# Designing a minibinder for YhbY, side by side with its side chains

An isoleucine sits on a strand of YhbY, a greasy spot in a neighborhood of lysines and arginines. YhbY is a ribosome assembly RNA-binding protein, here from Eubacteriales, and it is the target of an 82-residue minibinder. Every structure and outcome described here is computed, not measured.

Target sequence: MAINGNQRAYLRAEANSLDSLLHIGKDDVNENIITELDNLLRTRELVKVTVLKTNTTPIKELANDLAEKTAADIVQVIGRKFVLYKFSEELAKKGKTIYNL

Starting binder: SILRRMRPYLDPETYRDFRRGYYYYLLRREYGDPALRGYSEREVRESLQDLKDIIEQLGEYAEEMGVSPDLMEELVRIAREI

Backbone model:
């Protein structure tokens, strides 16, 4: 489900202090990157990704592609970083969701 | 100052990229091509591009983030000069 503007603003503020958990280098999206991102979203819900300068794909295009493939929402694309959010059913079953949406 | 006003909107690494680009922007405006003063042409070009990219991307979120119109206008002017 798509997040609204107020939710996105909240998540942006939360993301400013996050470290990047995934770095995307020279080549485009592959199954390993998608699997790793899926796992990060499942356990962290809010994930910051850095795109290394060796990757020449426009950052917004990469963010859209990965968000689509993981069924995540784009929170932010600024600089060479983008932030994705996905509600975690796994965490929700344990009562351990992280962000108050 | 622009640098202080930008701090709350950018994560630390992106802020450092913004600041580096802004310093090269100021150098170029005051003294012309920084490469002629011994700075790396690649670093100058990449830093100015980073600055321009950050400003344009921020423009897409400015209203939602509460970036003041006057700050955004100044940023847009800088990006056009790059």
């Amino acid at each position: 489900m798509a997040i609204n503007g107020n939710q996105r603003a909240y998540l942006r503020a939360e993301a400013n202090s996050l470290d990047s958990l995934l770095h995307i280098g020279k080549d485009d999206v592959n199954e390993n990157i998608i699997t790793e991102l899926d796992n990060l979203l499942r356990t962290r819900e809010l994930v910051k990704v850095t795109v290394l300068k060796t990757n020449t794909t426009p950052i917004k295009e990469l963010a859209n592609d990965l968000a689509e493939k993981t069924a995540a929402d784009i929170v932010q694309v600024i600089g060479r970083k983008f932030v994705l959010y996905k509600f975690s059913e796994e965490l929700a079953k344990k009562g351990k969701t992280i962000y108050n949406l | 100052s622009i640098l202080r006003r930008m701090r709350p909107y950018l994560d630390p690494e992106t802020y450092r990229d913004f600041r580096r680009g802004y310093y090269y922007y100021l150098l170029r405006r005051e003294y012309g091509d920084p490469a002629l003063r011994g700075y790396s042409e690649r670093e100058v070009r990449e830093s100015l591009q980073d600055l321009k990219d950050i400003i344009e991307q921020l423009g897409e979120y400015a209203e939602e983030m509460g970036v003041s119109p006057d700050l955004m206008e100044e940023l847009v002017r800088i990006a056009r000069e790059i």

The starting binder meets the target mainly through its fourth helix and the stretch joining its first two helices. A script picks the replacements, and each candidate is compared with the parent sequence, meaning the best design so far.

## 1. Glu64 to Tyr

Changing the binder's Glu64 to Tyr is predicted to weaken binding. Glu64, on helix 4, forms a salt bridge with the target's Arg12. Tyrosine rests against the target's Gly5 and Arg12 but has no charge to offer, and the binder's Met65 loses its own contact with Arg12. The ring seems a poor trade for the ion pair.

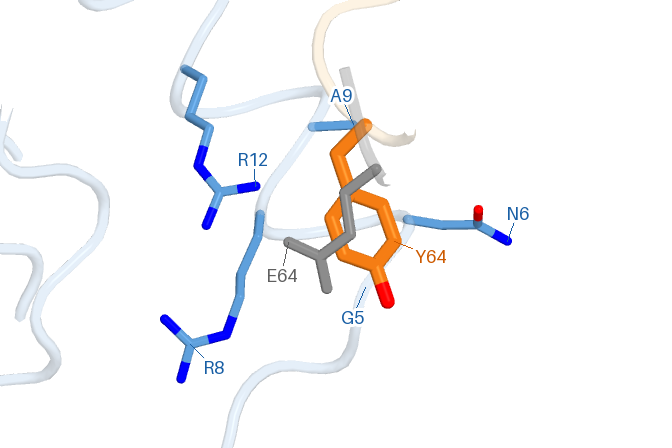
Glu64 to Tyr near the target's Gly5, Arg8 and Arg12, with the old side chain gray, the new one orange and target residues blue. Throughout, dashed lines are the polar contacts of just the one model drawn; the description keeps to bonds found in a majority of the models.

## 2. Arg37 to Glu and Met65 to Tyr

With Arg37 to Glu and Met65 to Tyr, predicted binding is about unchanged, so the parent sequence stays. Binder position 37, on helix 3, has no stable target contact either way. On helix 4, Met65 lies against the target's Arg12, while Tyr65 also reaches Arg8 and hydrogen-bonds to the Val75 backbone. The binder's Leu10, Ile54 and Leu58 settle onto the target's Ile78, but its Tyr61 lets go of that strand. Gains and losses may cancel.

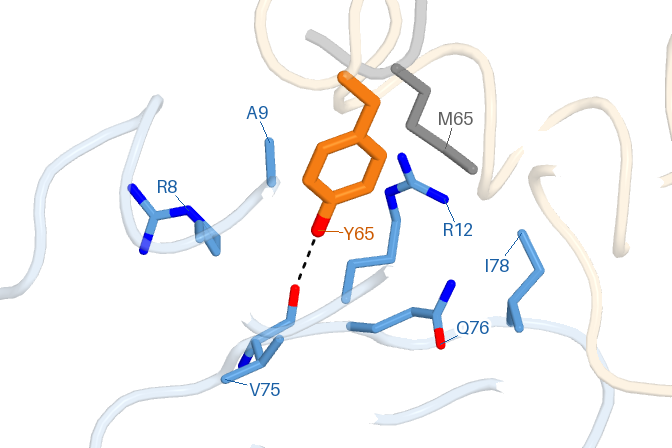
Met65 to Tyr beside the target's Arg8, Arg12 and Val75.

## 3. Asp11 to Tyr and Glu46 to Asp

The candidate with Asp11 to Tyr and Glu46 to Asp scores below the parent sequence. Asp11, in a binder loop, pairs with the target's Lys48 and touches Asn16 and Lys81. Tyrosine spreads over the target's Ala15, Asn16, Lys48, Ile78 and Val83 and hydrogen-bonds to Gln76, but gives up the salt bridge. On helix 4, shortening Glu46 to Asp breaks a bridge to the target's Lys53. The added surface apparently cannot make up for the lost charge pairs.

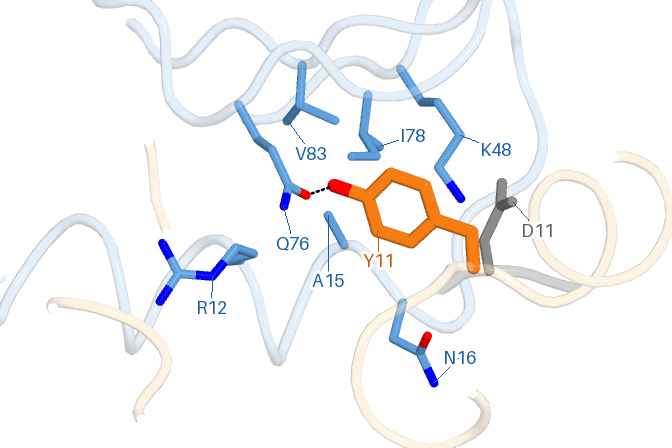
Asp11 to Tyr among the target's Asn16, Lys48, Gln76 and Ile78.

## 4. Glu13 to Arg and Glu64 to Leu

Glu13 to Arg with Glu64 to Leu is much less likely to bind, by the model, which finds no reliable arrangement for the complex. In the parent sequence, Glu13 on helix 2 pairs with the target's Lys81, and Glu64 with its Arg12. Arginine would put like charges together and leucine would remove an acid, so either could be responsible.

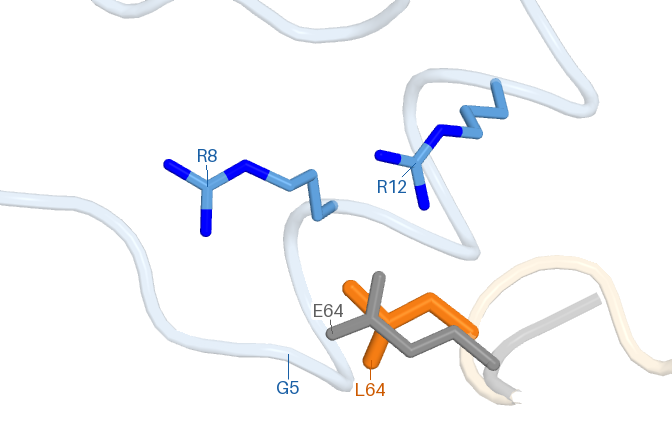
Glu64 to Leu near the target's Gly5, Arg8 and Arg12.

## 5. Tyr9 to His and Tyr61 to His

The predicted effect of Tyr9 to His and Tyr61 to His is negative. The binder's Tyr9, on helix 1, only grazes the target's Asn16. Tyr61, on helix 4, lies against the target's Gln76 and Ile78 and hydrogen-bonds to the Val77 backbone. Neither histidine keeps a stable contact, though the binder's Leu10 and Leu58 move onto Ile78. Position 61 has more to lose, and a shorter ring may simply not reach the strand.

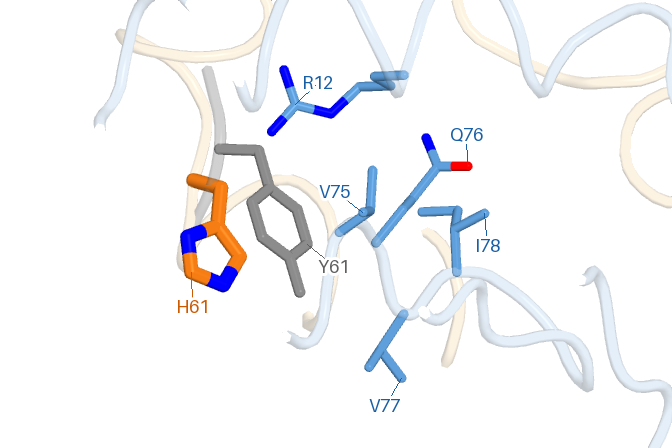
Tyr61 to His beside the target's Gln76, Val77 and Ile78.

## 6. Gln57 to Val and Tyr61 to Phe

Combining Gln57 to Val with Tyr61 to Phe is expected to reduce affinity sharply, and the binder's placement becomes uncertain. Gln57, a turn from Tyr61 on helix 4, touches the target's Val77 and Ile78 and hydrogen-bonds to the Gly79 backbone. Both new side chains are nonpolar, which plausibly leaves the target's backbone without its hydrogen-bond partners.

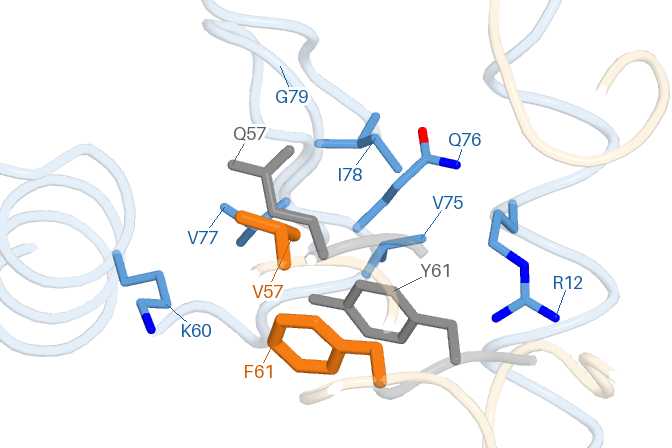
Gln57 to Val and Tyr61 to Phe along the target's Val77, Ile78 and Gly79.

## 7. Gly38 to Pro and Gln57 to Asp

With Gly38 to Pro and Gln57 to Asp, the binder is predicted to bind more tightly, and this becomes the parent sequence. Asp57 no longer rests on the target's Val77, but it keeps the Ile78 contact and the Gly79 hydrogen bond and adds a salt bridge to Lys60. That charge pair is an appealing explanation. Binder position 38 has no stable target contact before or after, but proline could stiffen its loop, so the credit cannot be assigned.

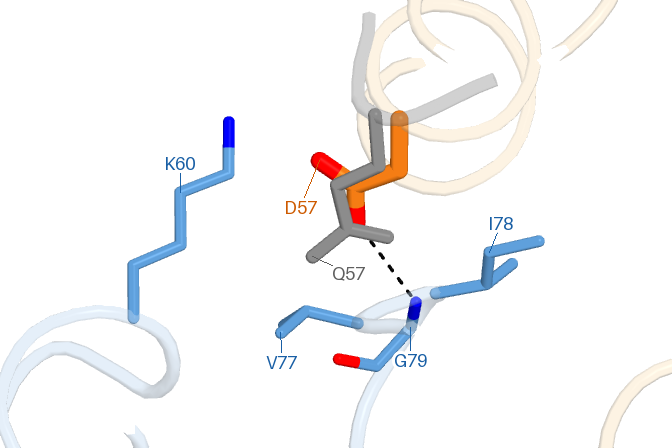
Gln57 to Asp with the target's Lys60, Ile78 and Gly79.

## 8. Asp11 to Gly and Glu64 to Gln

Asp11 to Gly plus Glu64 to Gln scores below the new parent sequence. Asp11 leans on the target's Lys81, whereas glycine merely brushes Asn16. Gln64 touches the target's Ala9 and swaps the Arg12 salt bridge for a hydrogen bond. The binder's Asp17 picks up Lys81, and its Glu13 bonds to the target's Ser20 while nearing the like-charged Asp19. Meanwhile, the binder's Pro8 loses a backbone hydrogen bond to Asn16, and its Glu60 loses a bridge to the target's Lys60. Removing these acids appears to unsettle the wider interface.

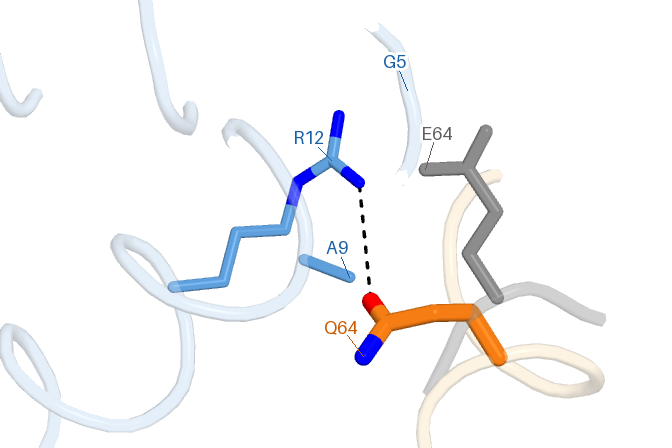
Glu64 to Gln near the target's Gly5, Ala9 and Arg12.

## 9. Leu10 to Lys and Glu13 to Met

For Leu10 to Lys and Glu13 to Met, the predicted effect is strongly negative, with no trustworthy model of the complex. The binder's loop residue Leu10 lightly touches the target's Asn16 and Ile78. Lysine would bring positive charge to an already basic surface, and methionine cannot reproduce Glu13's salt bridge with the target's Lys81. Both are plausible causes.

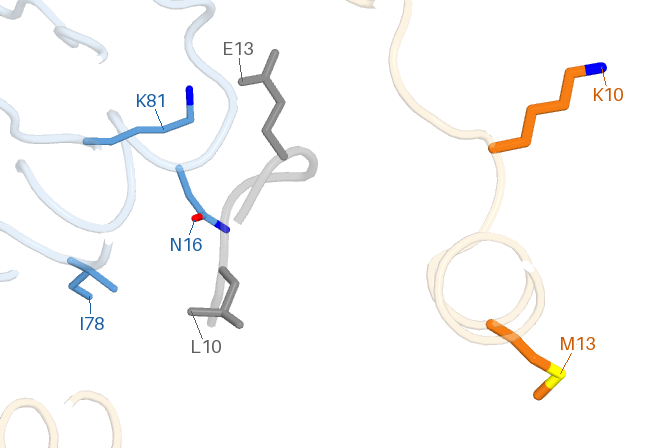
Leu10 to Lys and Glu13 to Met, laid onto the earlier design's pose near the target's Asn16, Ile78 and Lys81.

## 10. Asp11 to Asn and Asp50 to Trp

Asp11 to Asn together with Asp50 to Trp is predicted to bind far more weakly. No dependable binding mode emerges. Asparagine keeps the shape of Asp11 but drops its charge beside the target's Lys81. Tryptophan puts a bulky neutral ring on helix 4, where Asp50 pairs with the target's Lys53. Lost attraction could matter at either spot.

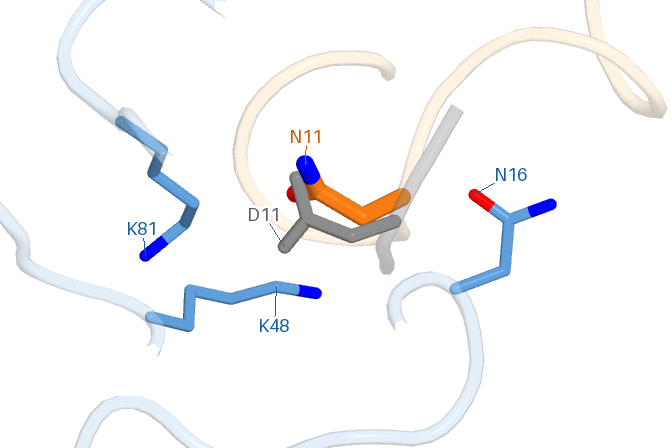
Asp11 to Asn near the target's Asn16, Lys48 and Lys81.

## 11. Tyr61 to Phe

On its own, Tyr61 to Phe is expected to reduce affinity. Here the binder's tyrosine nestles against the target's Arg12, Gln76 and Ile78 and bonds to the Val77 backbone. Phenylalanine only skims Arg12 and Val77, although the binder's Met65 gains contact with Ile78. Since just the hydroxyl is removed, its hydrogen bond probably helps seat the ring.

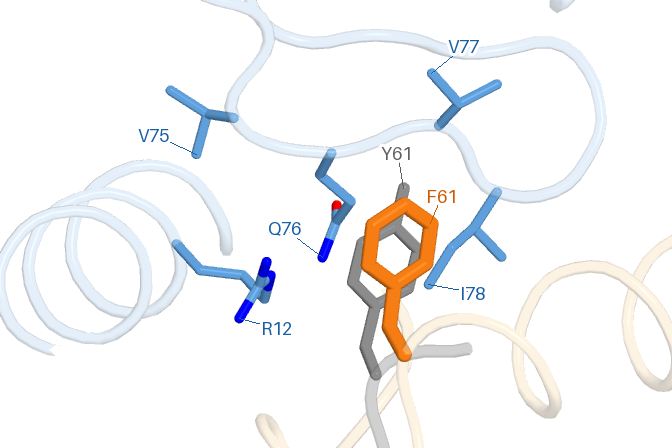
Tyr61 to Phe beside the target's Arg12, Gln76, Val77 and Ile78.

## 12. Tyr9 to Glu and Leu10 to Ala

Tyr9 to Glu with Leu10 to Ala makes the candidate far less likely to bind, by the model, and its position on the target is unresolved. Both original residues only brush the target's Asn16, and Leu10 its Ile78 too, so the contacts explain little. These large side chains may instead support the binder's own shape where helix 1 ends.

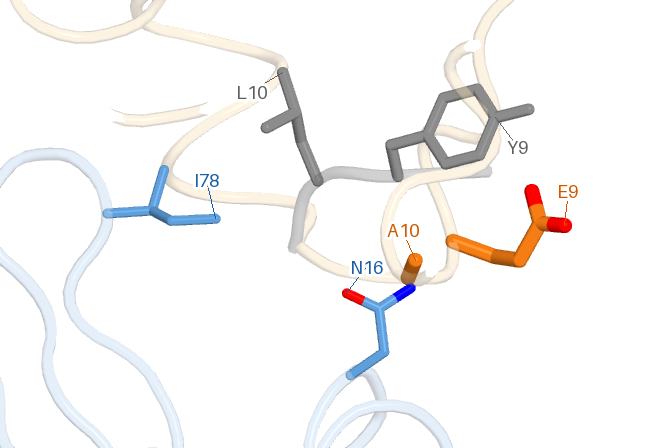
Tyr9 to Glu and Leu10 to Ala, laid onto the earlier design's pose near the target's Asn16 and Ile78.

## 13. Asp11 to Asn and Glu64 to Lys

Pairing Asp11 to Asn with Glu64 to Lys scores far below the parent sequence and yields no convincing complex. Binder position 11 again loses its charge near the target's Lys81, while Lys64 would repel the target's Arg12 where glutamate attracts it. Asn11 has now appeared in two steep drops, but never alone.

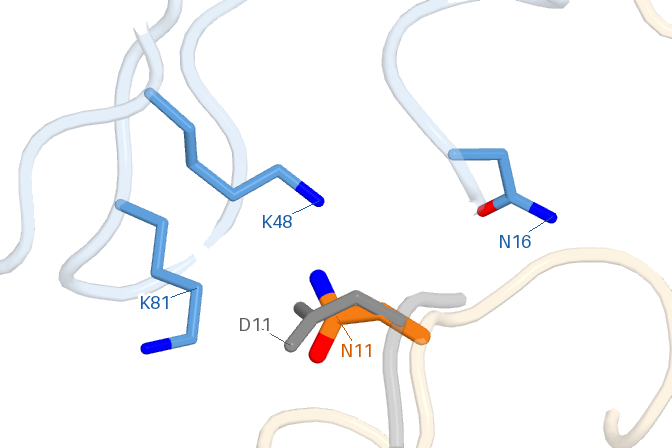
Asp11 to Asn with the target's Asn16, Lys48 and Lys81.

## 14. Asp50 to Trp and Asp57 to Leu

The predicted effect of Asp50 to Trp and Asp57 to Leu is strongly negative, and the model cannot place the binder with confidence. Helix 4 loses the acids that pair with the target's Lys53 and Lys60. Leucine might suit the target's Ile78 but, like valine earlier, has no polar group for the Gly79 backbone.

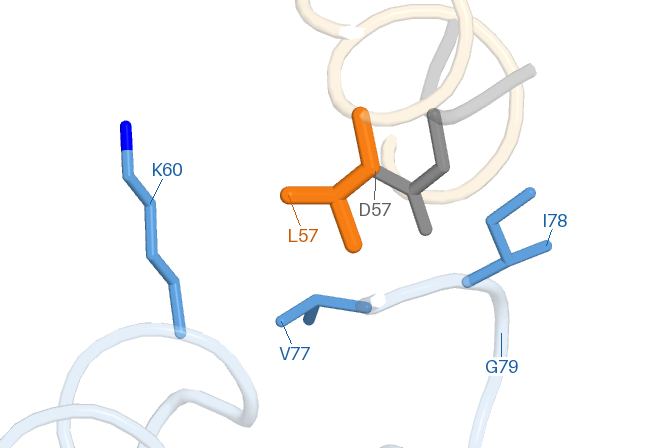
Asp57 to Leu near the target's Lys60, Ile78 and Gly79.

## 15. Leu58 to Phe

Leu58 to Phe is expected to enhance affinity, and it is carried into the parent sequence. Old and new side chains on helix 4 both make only glancing contact with the target's Ile78, so the contacts do not explain the gain. The larger ring may fill space within the binder and steady the helix.

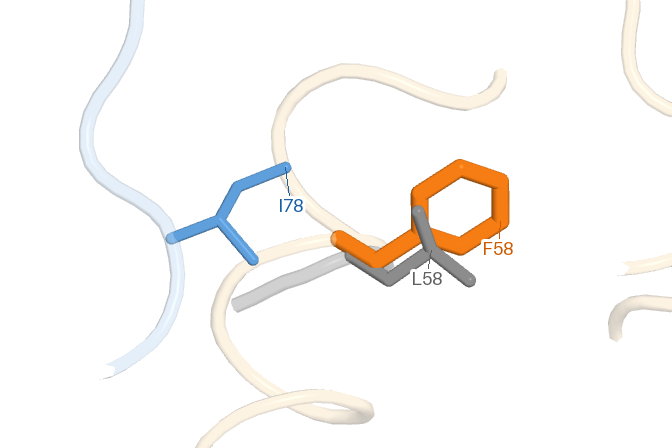
Leu58 to Phe beside the target's Ile78.

## 16. Tyr9 to Phe and Glu74 to Arg

Tyr9 to Phe and Glu74 to Arg leave predicted affinity essentially level, and neither is kept. Phe9 grazes the target's Asn16 just as tyrosine does, suggesting that this hydroxyl is dispensable. Binder position 74, on helix 5, has no lasting target contact with either charge. Leu10 gains contact with the target's Ile78, to no evident benefit.

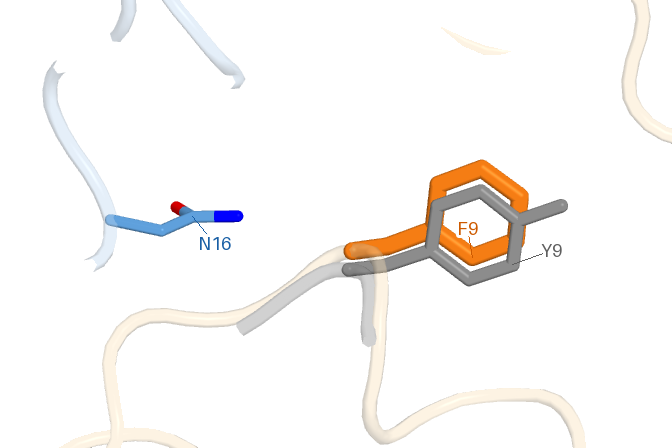
Tyr9 to Phe beside the target's Asn16.

## 17. Met65 to Gln and Leu71 to Phe

With Met65 to Gln and Leu71 to Phe, the candidate is more likely to bind, by the model, and both replacements are kept. Met65 now only brushes the target's Arg12, whereas glutamine hydrogen-bonds to it, as an amide oxygen is well suited to do. The binder's Leu10 also closes onto the target's Ile78. Position 71, on helix 5, has no stable target contact before or after, but could contribute through the binder's fold.

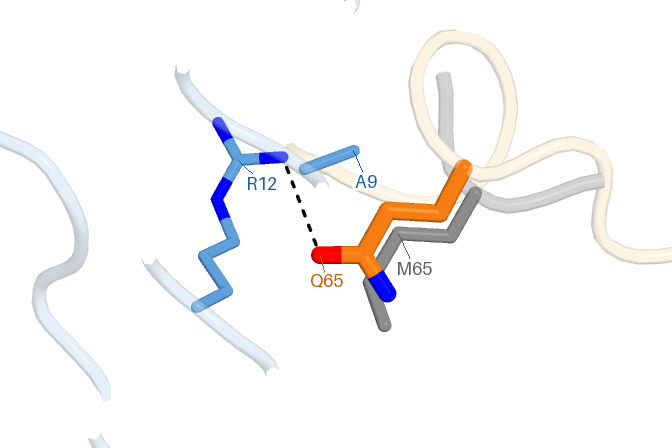
Met65 to Gln near the target's Ala9 and Arg12.

## What YhbY wants from a binder

The best design is candidate 17, which carries Pro38, Asp57, Phe58, Gln65 and Phe71. It scores far above the starting binder, and its predicted interface is confident.

Final binder: SILRRMRPYLDPETYRDFRRGYYYYLLRREYGDPALRPYSEREVRESLQDLKDIIEDFGEYAEEQGVSPDFMEELVRIAREI

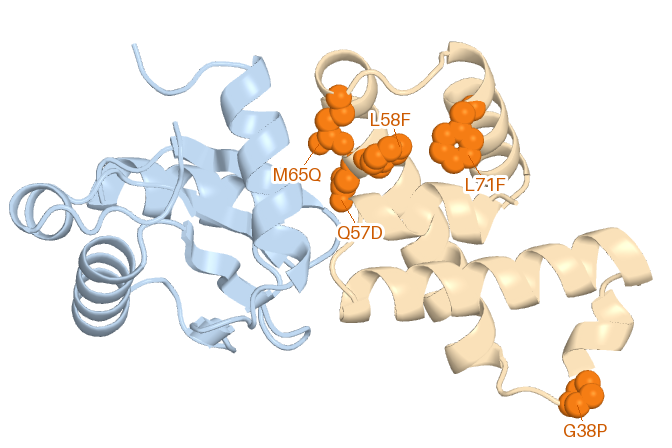
The whole final complex, with the target pale blue, the binder pale orange and side chains that differ from the start as orange spheres.

The predictions favor acids facing the target's basic residues. In the final model, the binder's Asp11 pairs with Lys48, Glu13 with Lys81, Asp50 with Lys53, Glu60 with Lys60, and Glu64 with Arg8 and Arg12. A neutral amide at binder position 65 also engages Arg12.

Around the target's Ile78, the predictions favor nonpolar contact combined with hydrogen bonds to the backbone. The binder's Leu10, Asp57 and Tyr61 all touch Ile78, with Asp57 bonding to Gly79 and Tyr61 to Val77. Large hydrophobic residues appear to suit binder positions 9 and 10, and phenylalanine is favored at 58 despite little direct contact.

The changes to avoid, by the model, are removing the Tyr61 hydroxyl, making position 57 nonpolar, and neutralizing or reversing the acids at 11, 13, 50 and 64, even for a ring that touches more of the target. Most of these were tried in pairs, so the overall pattern is firmer than the verdict on any one position.